# Shaping a minibinder against a thioesterase superfamily protein

A leucine in a loop of the target, a thioesterase superfamily protein from Eubacteriales, offers a binder both a hydrophobic side chain and a backbone open to hydrogen bonding. Around it lie nonpolar patches and basic residues on loops and strands.

Target sequence: MIEPYERKTNYYETDQMAIIHHSNYVRYLEEARLYYMEQFGLPYRYVEEQGILIPVLGVSVEYKKSIVYGDTIVVQQWIDSFSPVKFSMCYEIRNKETGELHATATSKHCFVDKNLSPIRLRKGYPQIYEKFKSAAEQDREALDRRKKEQ

Starting minibinder, 87 residues: GALLRFYVRILERYVRRLQANLHLLTPRRQAKFERLKAEFERLNGSGKLTNRQARELIKELMTLVIDVLDKQDGIEDFGFNDDKDDQ

All structures and binding effects here are computed predictions, and experiments might show something different.

That leucine is Leu116, and the binder's first helix lies against its loop. The third helix runs across the target's Leu57, Cys110 and Pro118 toward Lys86 and Arg120. Each mutant is built on, and compared with, the best design so far, initially the starting sequence.

## The fourth helix

What does D83Q do to the binder's fourth helix, where Asp83 has no lasting contact with the target? The mutant is a comparable predicted binder and is not kept. The binding pose shifts, but glutamine finds no steady partner either.

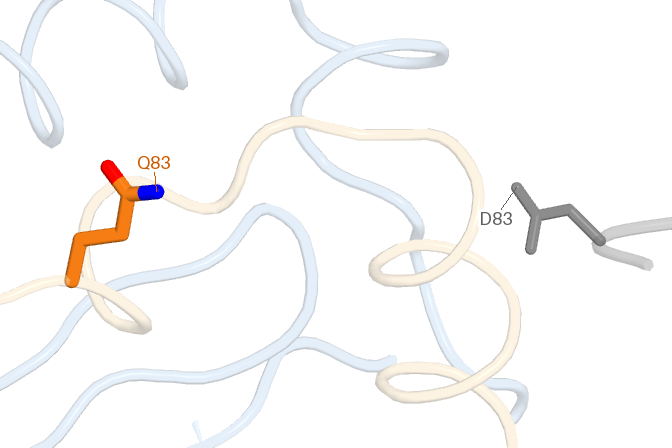
D83Q, with the old side chain gray and the new one orange; target residues, blue in close-ups, are too distant to appear. Each close-up shows one of several predicted models, with close polar atoms joined by dashes; only those that persist from model to model count as bonds in the text.

Does reversing the charge of the same unengaged aspartate, with D83R, matter? Predicted binding stays about level. The pose again moves and arginine makes no lasting contact, suggesting that charge here counts for little.

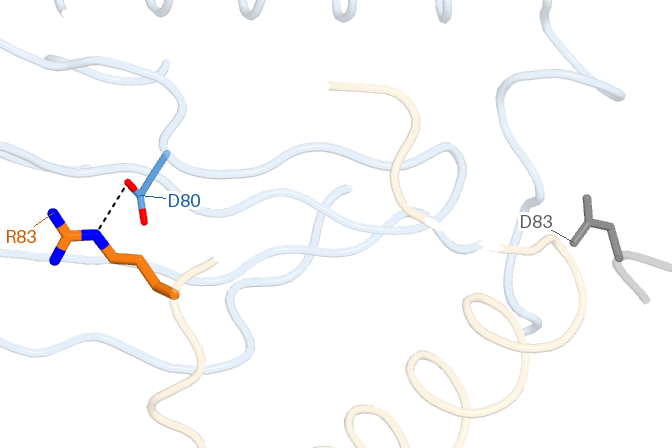
D83R near the target's Asp80.

## The first and third helices and the adjoining loop

The binder's Ile10, in the first helix, rests against the target's Leu116, so what follows from I10F? This mutant is a far poorer predicted binder. It has no reliable placement on the target, so its contacts are unknown; the aromatic ring may be too bulky for the space.

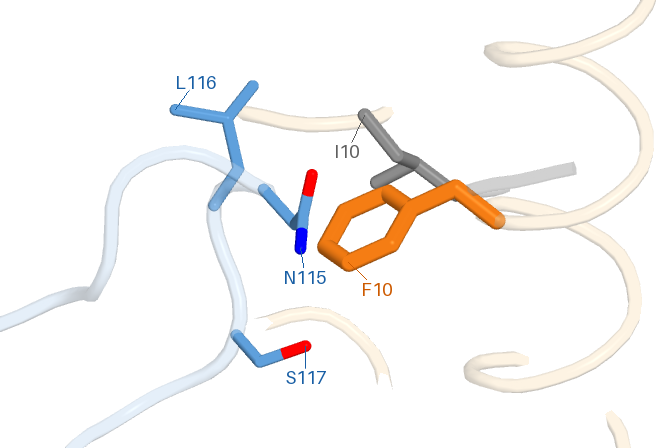
I10F with the target's Asn115, Leu116 and Ser117.

How does I66R fare, given that Ile66 in the third helix touches the target's Lys86, Cys110 and Pro118? A much poorer predicted binder results, with no trustworthy pose. Arginine probably brings too much length and charge to a largely nonpolar spot beside a lysine.

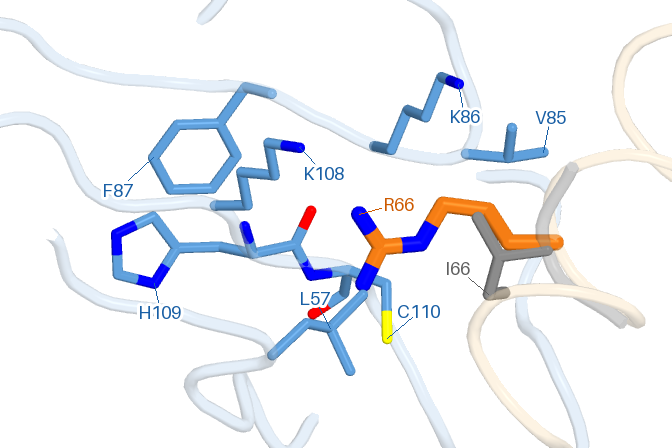
I66R laid onto the earlier pose, with target residues including Lys86, Lys108 and Cys110.

Further along that helix, Asp73 lies against the target's Arg120 and forms a salt bridge with it. What happens with D73Y? The mutant is about as good a predicted binder. In a shifted pose, tyrosine meets the target's Val85 and Arg120, while the binder's Glu76 takes up the salt bridge. These gains may offset packing lost by the binder's Ile58 and Leu69.

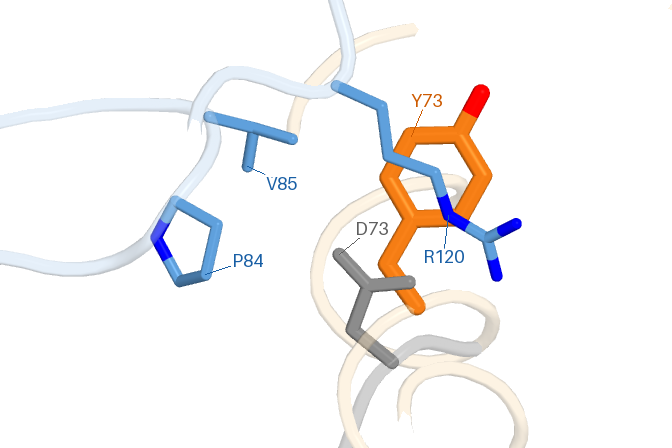
D73Y with the target's Pro84, Val85 and Arg120.

What does F80Y change in the binder's loop, where Phe80 has no steady partner? It makes neither a better nor a poorer predicted binder. Tyrosine only grazes the target's Asp80, and the binder's Ile58 loses touch with the target's Leu116. The added hydroxyl seems to find little use.

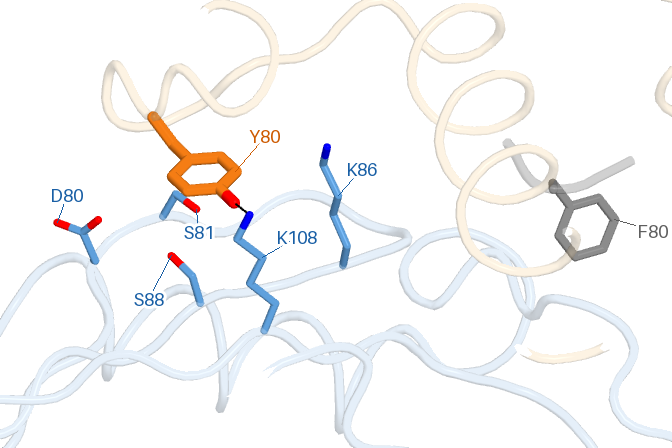
F80Y among target residues including Asp80, Ser88 and Lys108.

Met62, in the binder's third helix, nestles among the target's Pro55, Leu57, Cys110 and Val112. What is the effect of M62R? The mutant is a far poorer predicted binder and cannot be placed with confidence. Burying a charge in this hydrophobic patch is the likely cost.

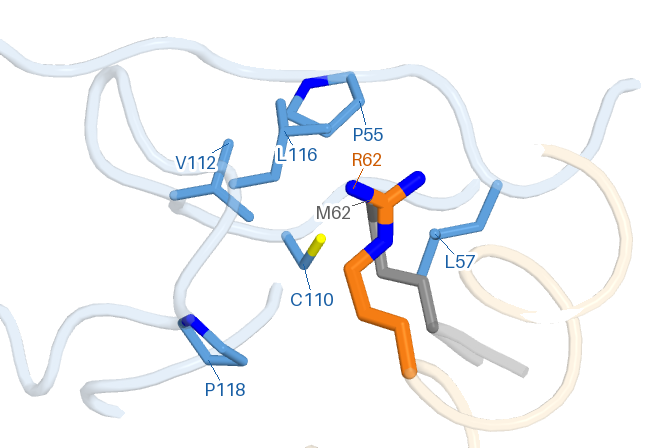
M62R with target residues including Pro55, Leu57, Cys110 and Val112.

What if D73Q replaces the binder's aspartate, paired with the target's Arg120, with a neutral amide? Predicted binding is much the same, and the starting sequence remains the best design so far. Glutamine leans on the target's Pro84, the binder's Glu76 pairs with the target's Lys123, and the binder's Ile58 again leaves Leu116. The salt bridge from position 73 appears replaceable.

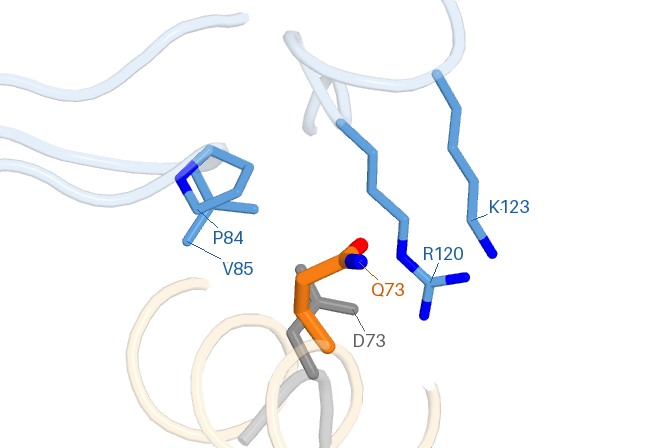
D73Q with the target's Pro84, Val85, Arg120 and Lys123.

The third helix's Leu69 sits against the target's Val85, Pro118 and Arg120. How does L69M compare? It is a better predicted binder and becomes the best design so far. Methionine keeps those partners and also reaches the target's Ile119, perhaps because its flexible chain follows the surface more closely. Elsewhere, the binder's Phe78 settles onto the target's Ser81, Phe82 and Ser83, while its Met62 parts from the target's Pro55.

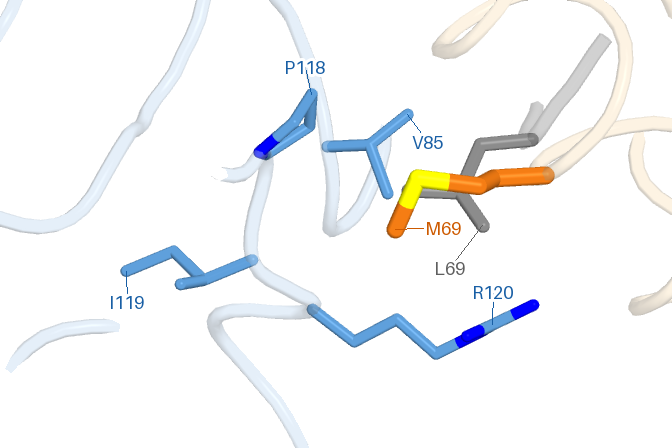
L69M with the target's Val85, Pro118, Ile119 and Arg120.

What comes of I10V, which trims a carbon from the binder's isoleucine facing the target's Leu116? The result is a better predicted binder, and the replacement is carried forward. Valine touches the same leucine, so the contacts alone do not explain the gain. Taken with I10F, it suggests a tight space that suits a small hydrophobic group.

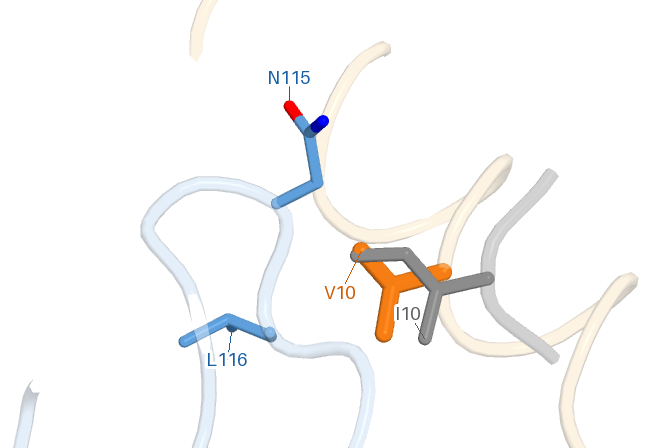
I10V beside the target's Asn115 and Leu116.

In the binder's loop, Phe78 now lies on the target's Phe82 and Ser83. Does F78R make a difference? The mutant is a similar predicted binder and is set aside. Arginine holds no steady contact, while the binder's Ile66 gains one with the target's Val85. The ring's packing is apparently dispensable.

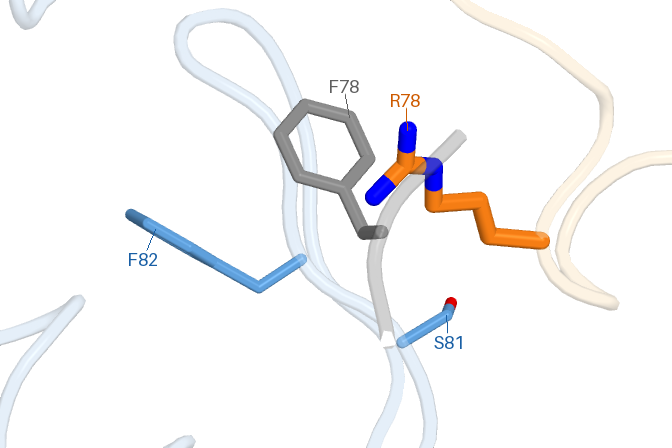
F78R near the target's Ser81 and Phe82.

How do F6Y, R13K and F78G act together? In the first helix, Phe6 touches the target's Asn115 and Leu116, and Arg13 hydrogen bonds to its Ser117 and Asn115 backbone; the binder's Phe78 still lies on the target's Phe82 and Ser83. The combination is a poorer predicted binder. Tyr6 keeps its packing and adds a hydrogen bond to the target's Lys114 backbone, but Lys13 has no steady partner. Gly78 merely brushes the target's Lys86, which loses its salt bridge to the binder's Asp67. Losing the arginine's hydrogen bonds is a plausible cause, though no replacement is isolated.

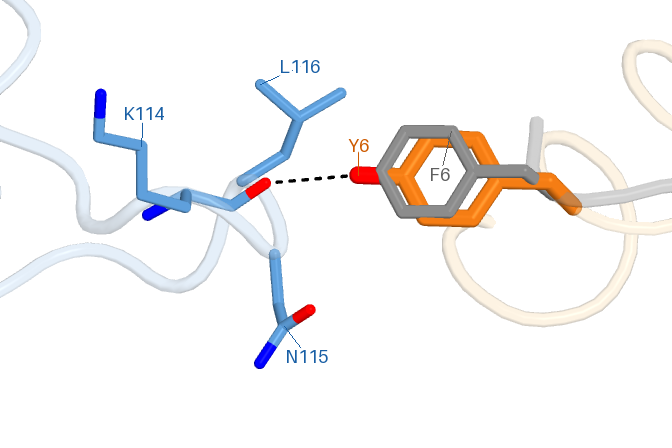
F6Y with the target's Lys114, Asn115 and Leu116.

## Around the target's Lys86 and Pro118

What does I66V do where the binder's isoleucine meets the target's Lys86, Cys110 and Pro118? It yields a better predicted binder and joins L69M and I10V in the best design so far. Valine has the same partners, which leaves the gain unexplained by contacts; a smaller side chain may let the helix seat more comfortably.

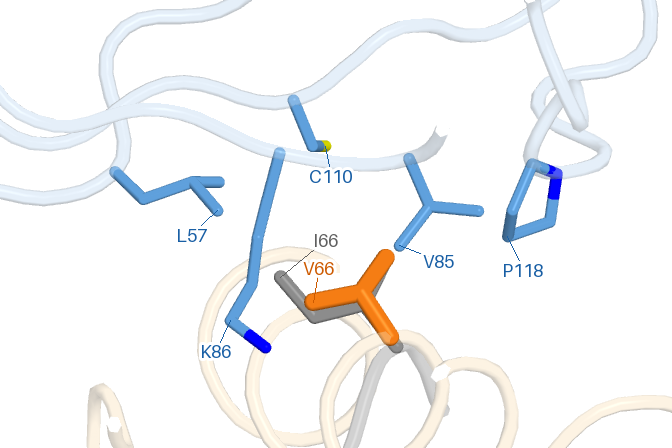
I66V with target residues including Lys86, Cys110 and Pro118.

What is the joint effect of K59I, D67I and F78P? On the third helix, Lys59 rests on the target's Leu57 and Asp67 pairs with its Lys86, while the loop's Phe78 now touches the target's Ser81, Phe82 and Lys86. This mutant is a better predicted binder, and all three replacements are kept.

Ile59 stays on the target's Leu57, Ile67 only skims its Lys86, and the backbone of Pro78 hydrogen bonds to that lysine. The binder's Phe80 gains contact with the target's Ser88, although the binder's Asp77 loses a salt bridge to Lys86. A more hydrophobic partner for Leu57 or a stiffer loop could help, but their contributions cannot be separated.

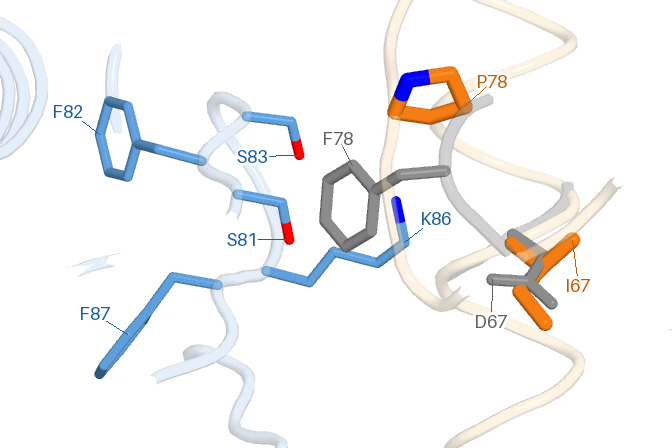
F78P and D67I with target residues including Ser81, Phe82 and Lys86.

Val65, in the binder's third helix, scarcely reaches the target's Pro118. What does the longer side chain of V65M bring? Predicted binding hardly moves, so valine stays. Methionine also just grazes the proline, suggesting a peripheral position. Nearby, the binder's Tyr14 and Met62 gain the target's Pro118 and Leu116 respectively, and its Val66 trades Pro118 for the target's Val85.

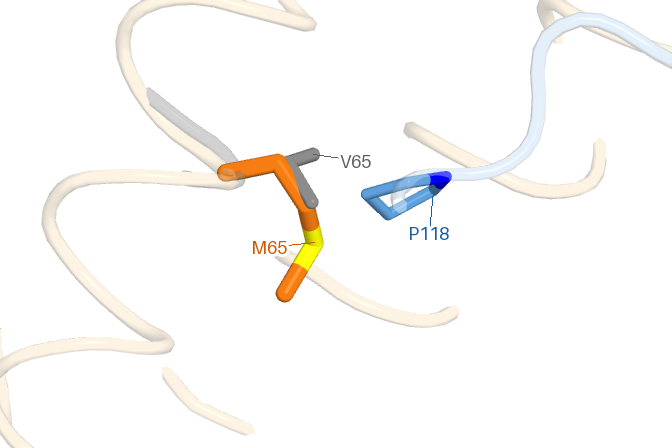
V65M beside the target's Pro118.

The first helix's Arg17 sits close to a like charge, the target's Arg120. How does R17E turn out? It is an equivalent predicted binder and is not retained. Glutamate forms no lasting contact, so the apparent repulsion probably costs little.

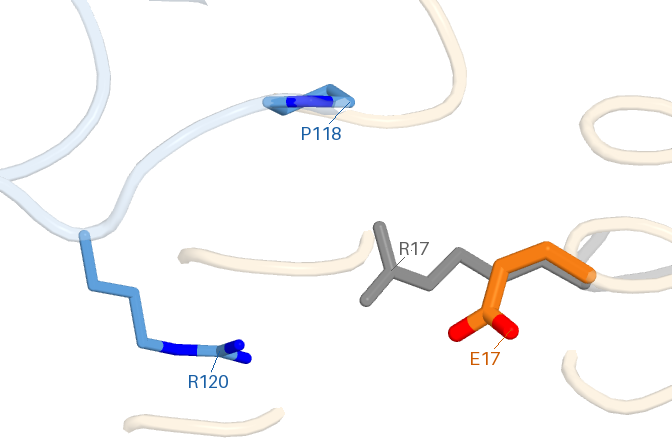
R17E with the target's Pro118 and Arg120.

What about V66L, at the binder's valine resting on the target's Lys86, Cys110 and Pro118? Leucine makes a poorer predicted binder. It keeps those contacts and adds the target's Val85, but the binder's Met62 comes away from the target's Pro55 and Leu57. Extra bulk here may lift a neighboring turn of the helix off its patch.

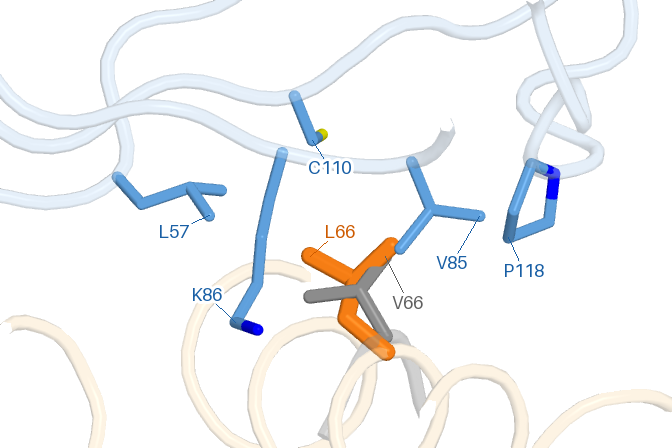
V66L with the target's Leu57, Val85, Lys86, Cys110 and Pro118.

## Along the target's loops

Does R17W, an aromatic replacement for the binder's arginine near the target's Arg120, alter anything? The mutant is a comparable predicted binder, and arginine stays. Tryptophan finds no steady partner, consistent with a position outside the close-packed interface.

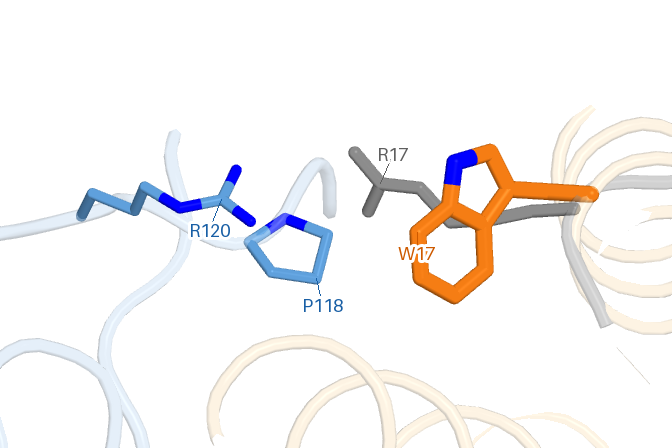
R17W with the target's Pro118 and Arg120.

Where do F6K, V10E and D70Y lead in combination? The binder's Phe6 touches the target's Asn115 and Leu116, and Val10 shares that leucine. The third helix's Asp70 hydrogen bonds to the target's Ser83 and pairs with its Lys86. The outcome is a far poorer predicted binder.

In a shifted pose, Lys6 hydrogen bonds to the target's Lys114 backbone, Glu10 touches its Asn115 and bonds to its Ser117, and Tyr70 lies over its Ser83, Val85 and Lys86. The binder's Tyr7, Tyr14 and Val66 gain packing, but its Arg13 loses its hydrogen bonds and its Ile59 leaves the target's Leu57. Charges around Leu116 and the lost polar pairings may all contribute, and no single replacement can be blamed.

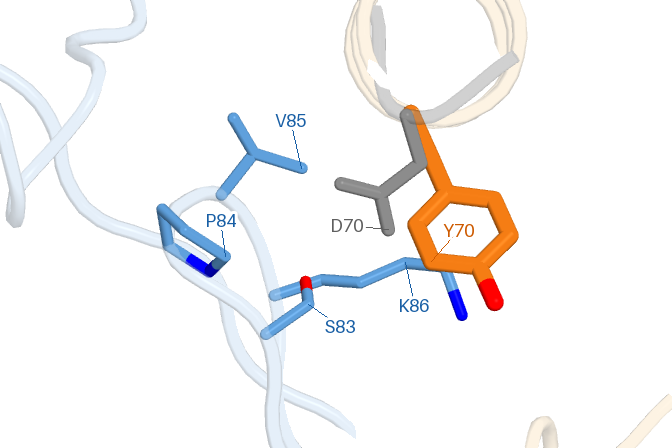
D70Y with the target's Ser83, Pro84, Val85 and Lys86.

## The whole interface

The best design overall carries I10V, K59I, I66V, D67I, L69M and F78P. It is a far better predicted binder than the start, with a confidently modelled interface.

Its sequence: GALLRFYVRVLERYVRRLQANLHLLTPRRQAKFERLKAEFERLNGSGKLTNRQARELIIELMTLVVIVMDKQDGIEDPGFNDDKDDQ

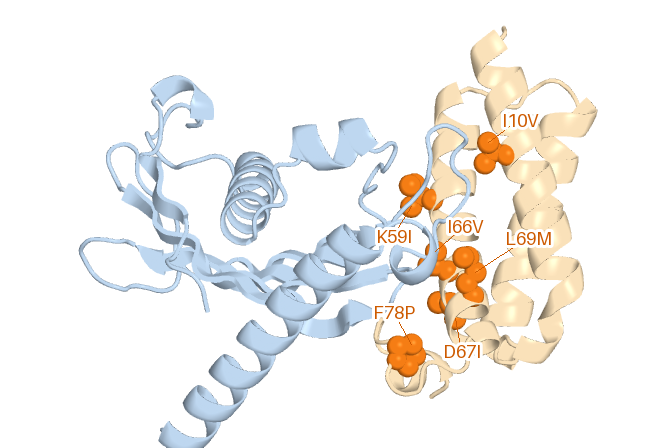
The final complex, with the target pale blue, the binder pale orange and side chains that differ from the start as orange spheres.

The predictions favor a hydrophobic core of carefully sized side chains. Valine is the preferred residue of those tried at binder position 10, against the target's Leu116, and at 66, against its Lys86, Cys110 and Pro118. Methionine suits position 62, in the patch around the target's Leu57 and Val112, and position 69, between its Val85 and Arg120. The binder's Ile59, Ile67 and Pro78 are favored as a set.

Around that core, the favored designs keep Phe6 packed against the target's Leu116 loop, Arg13 and Tyr14 hydrogen bonded to it, and Asp70 paired with the target's Ser83 and Lys86, although none of these is tested alone. Binder positions 17, 65, 73, 80 and 83 tolerate the replacements tried. The predictions argue against arginine at 62 or 66, phenylalanine at 10 and leucine at 66, and against combinations that cost Arg13 its hydrogen bonds.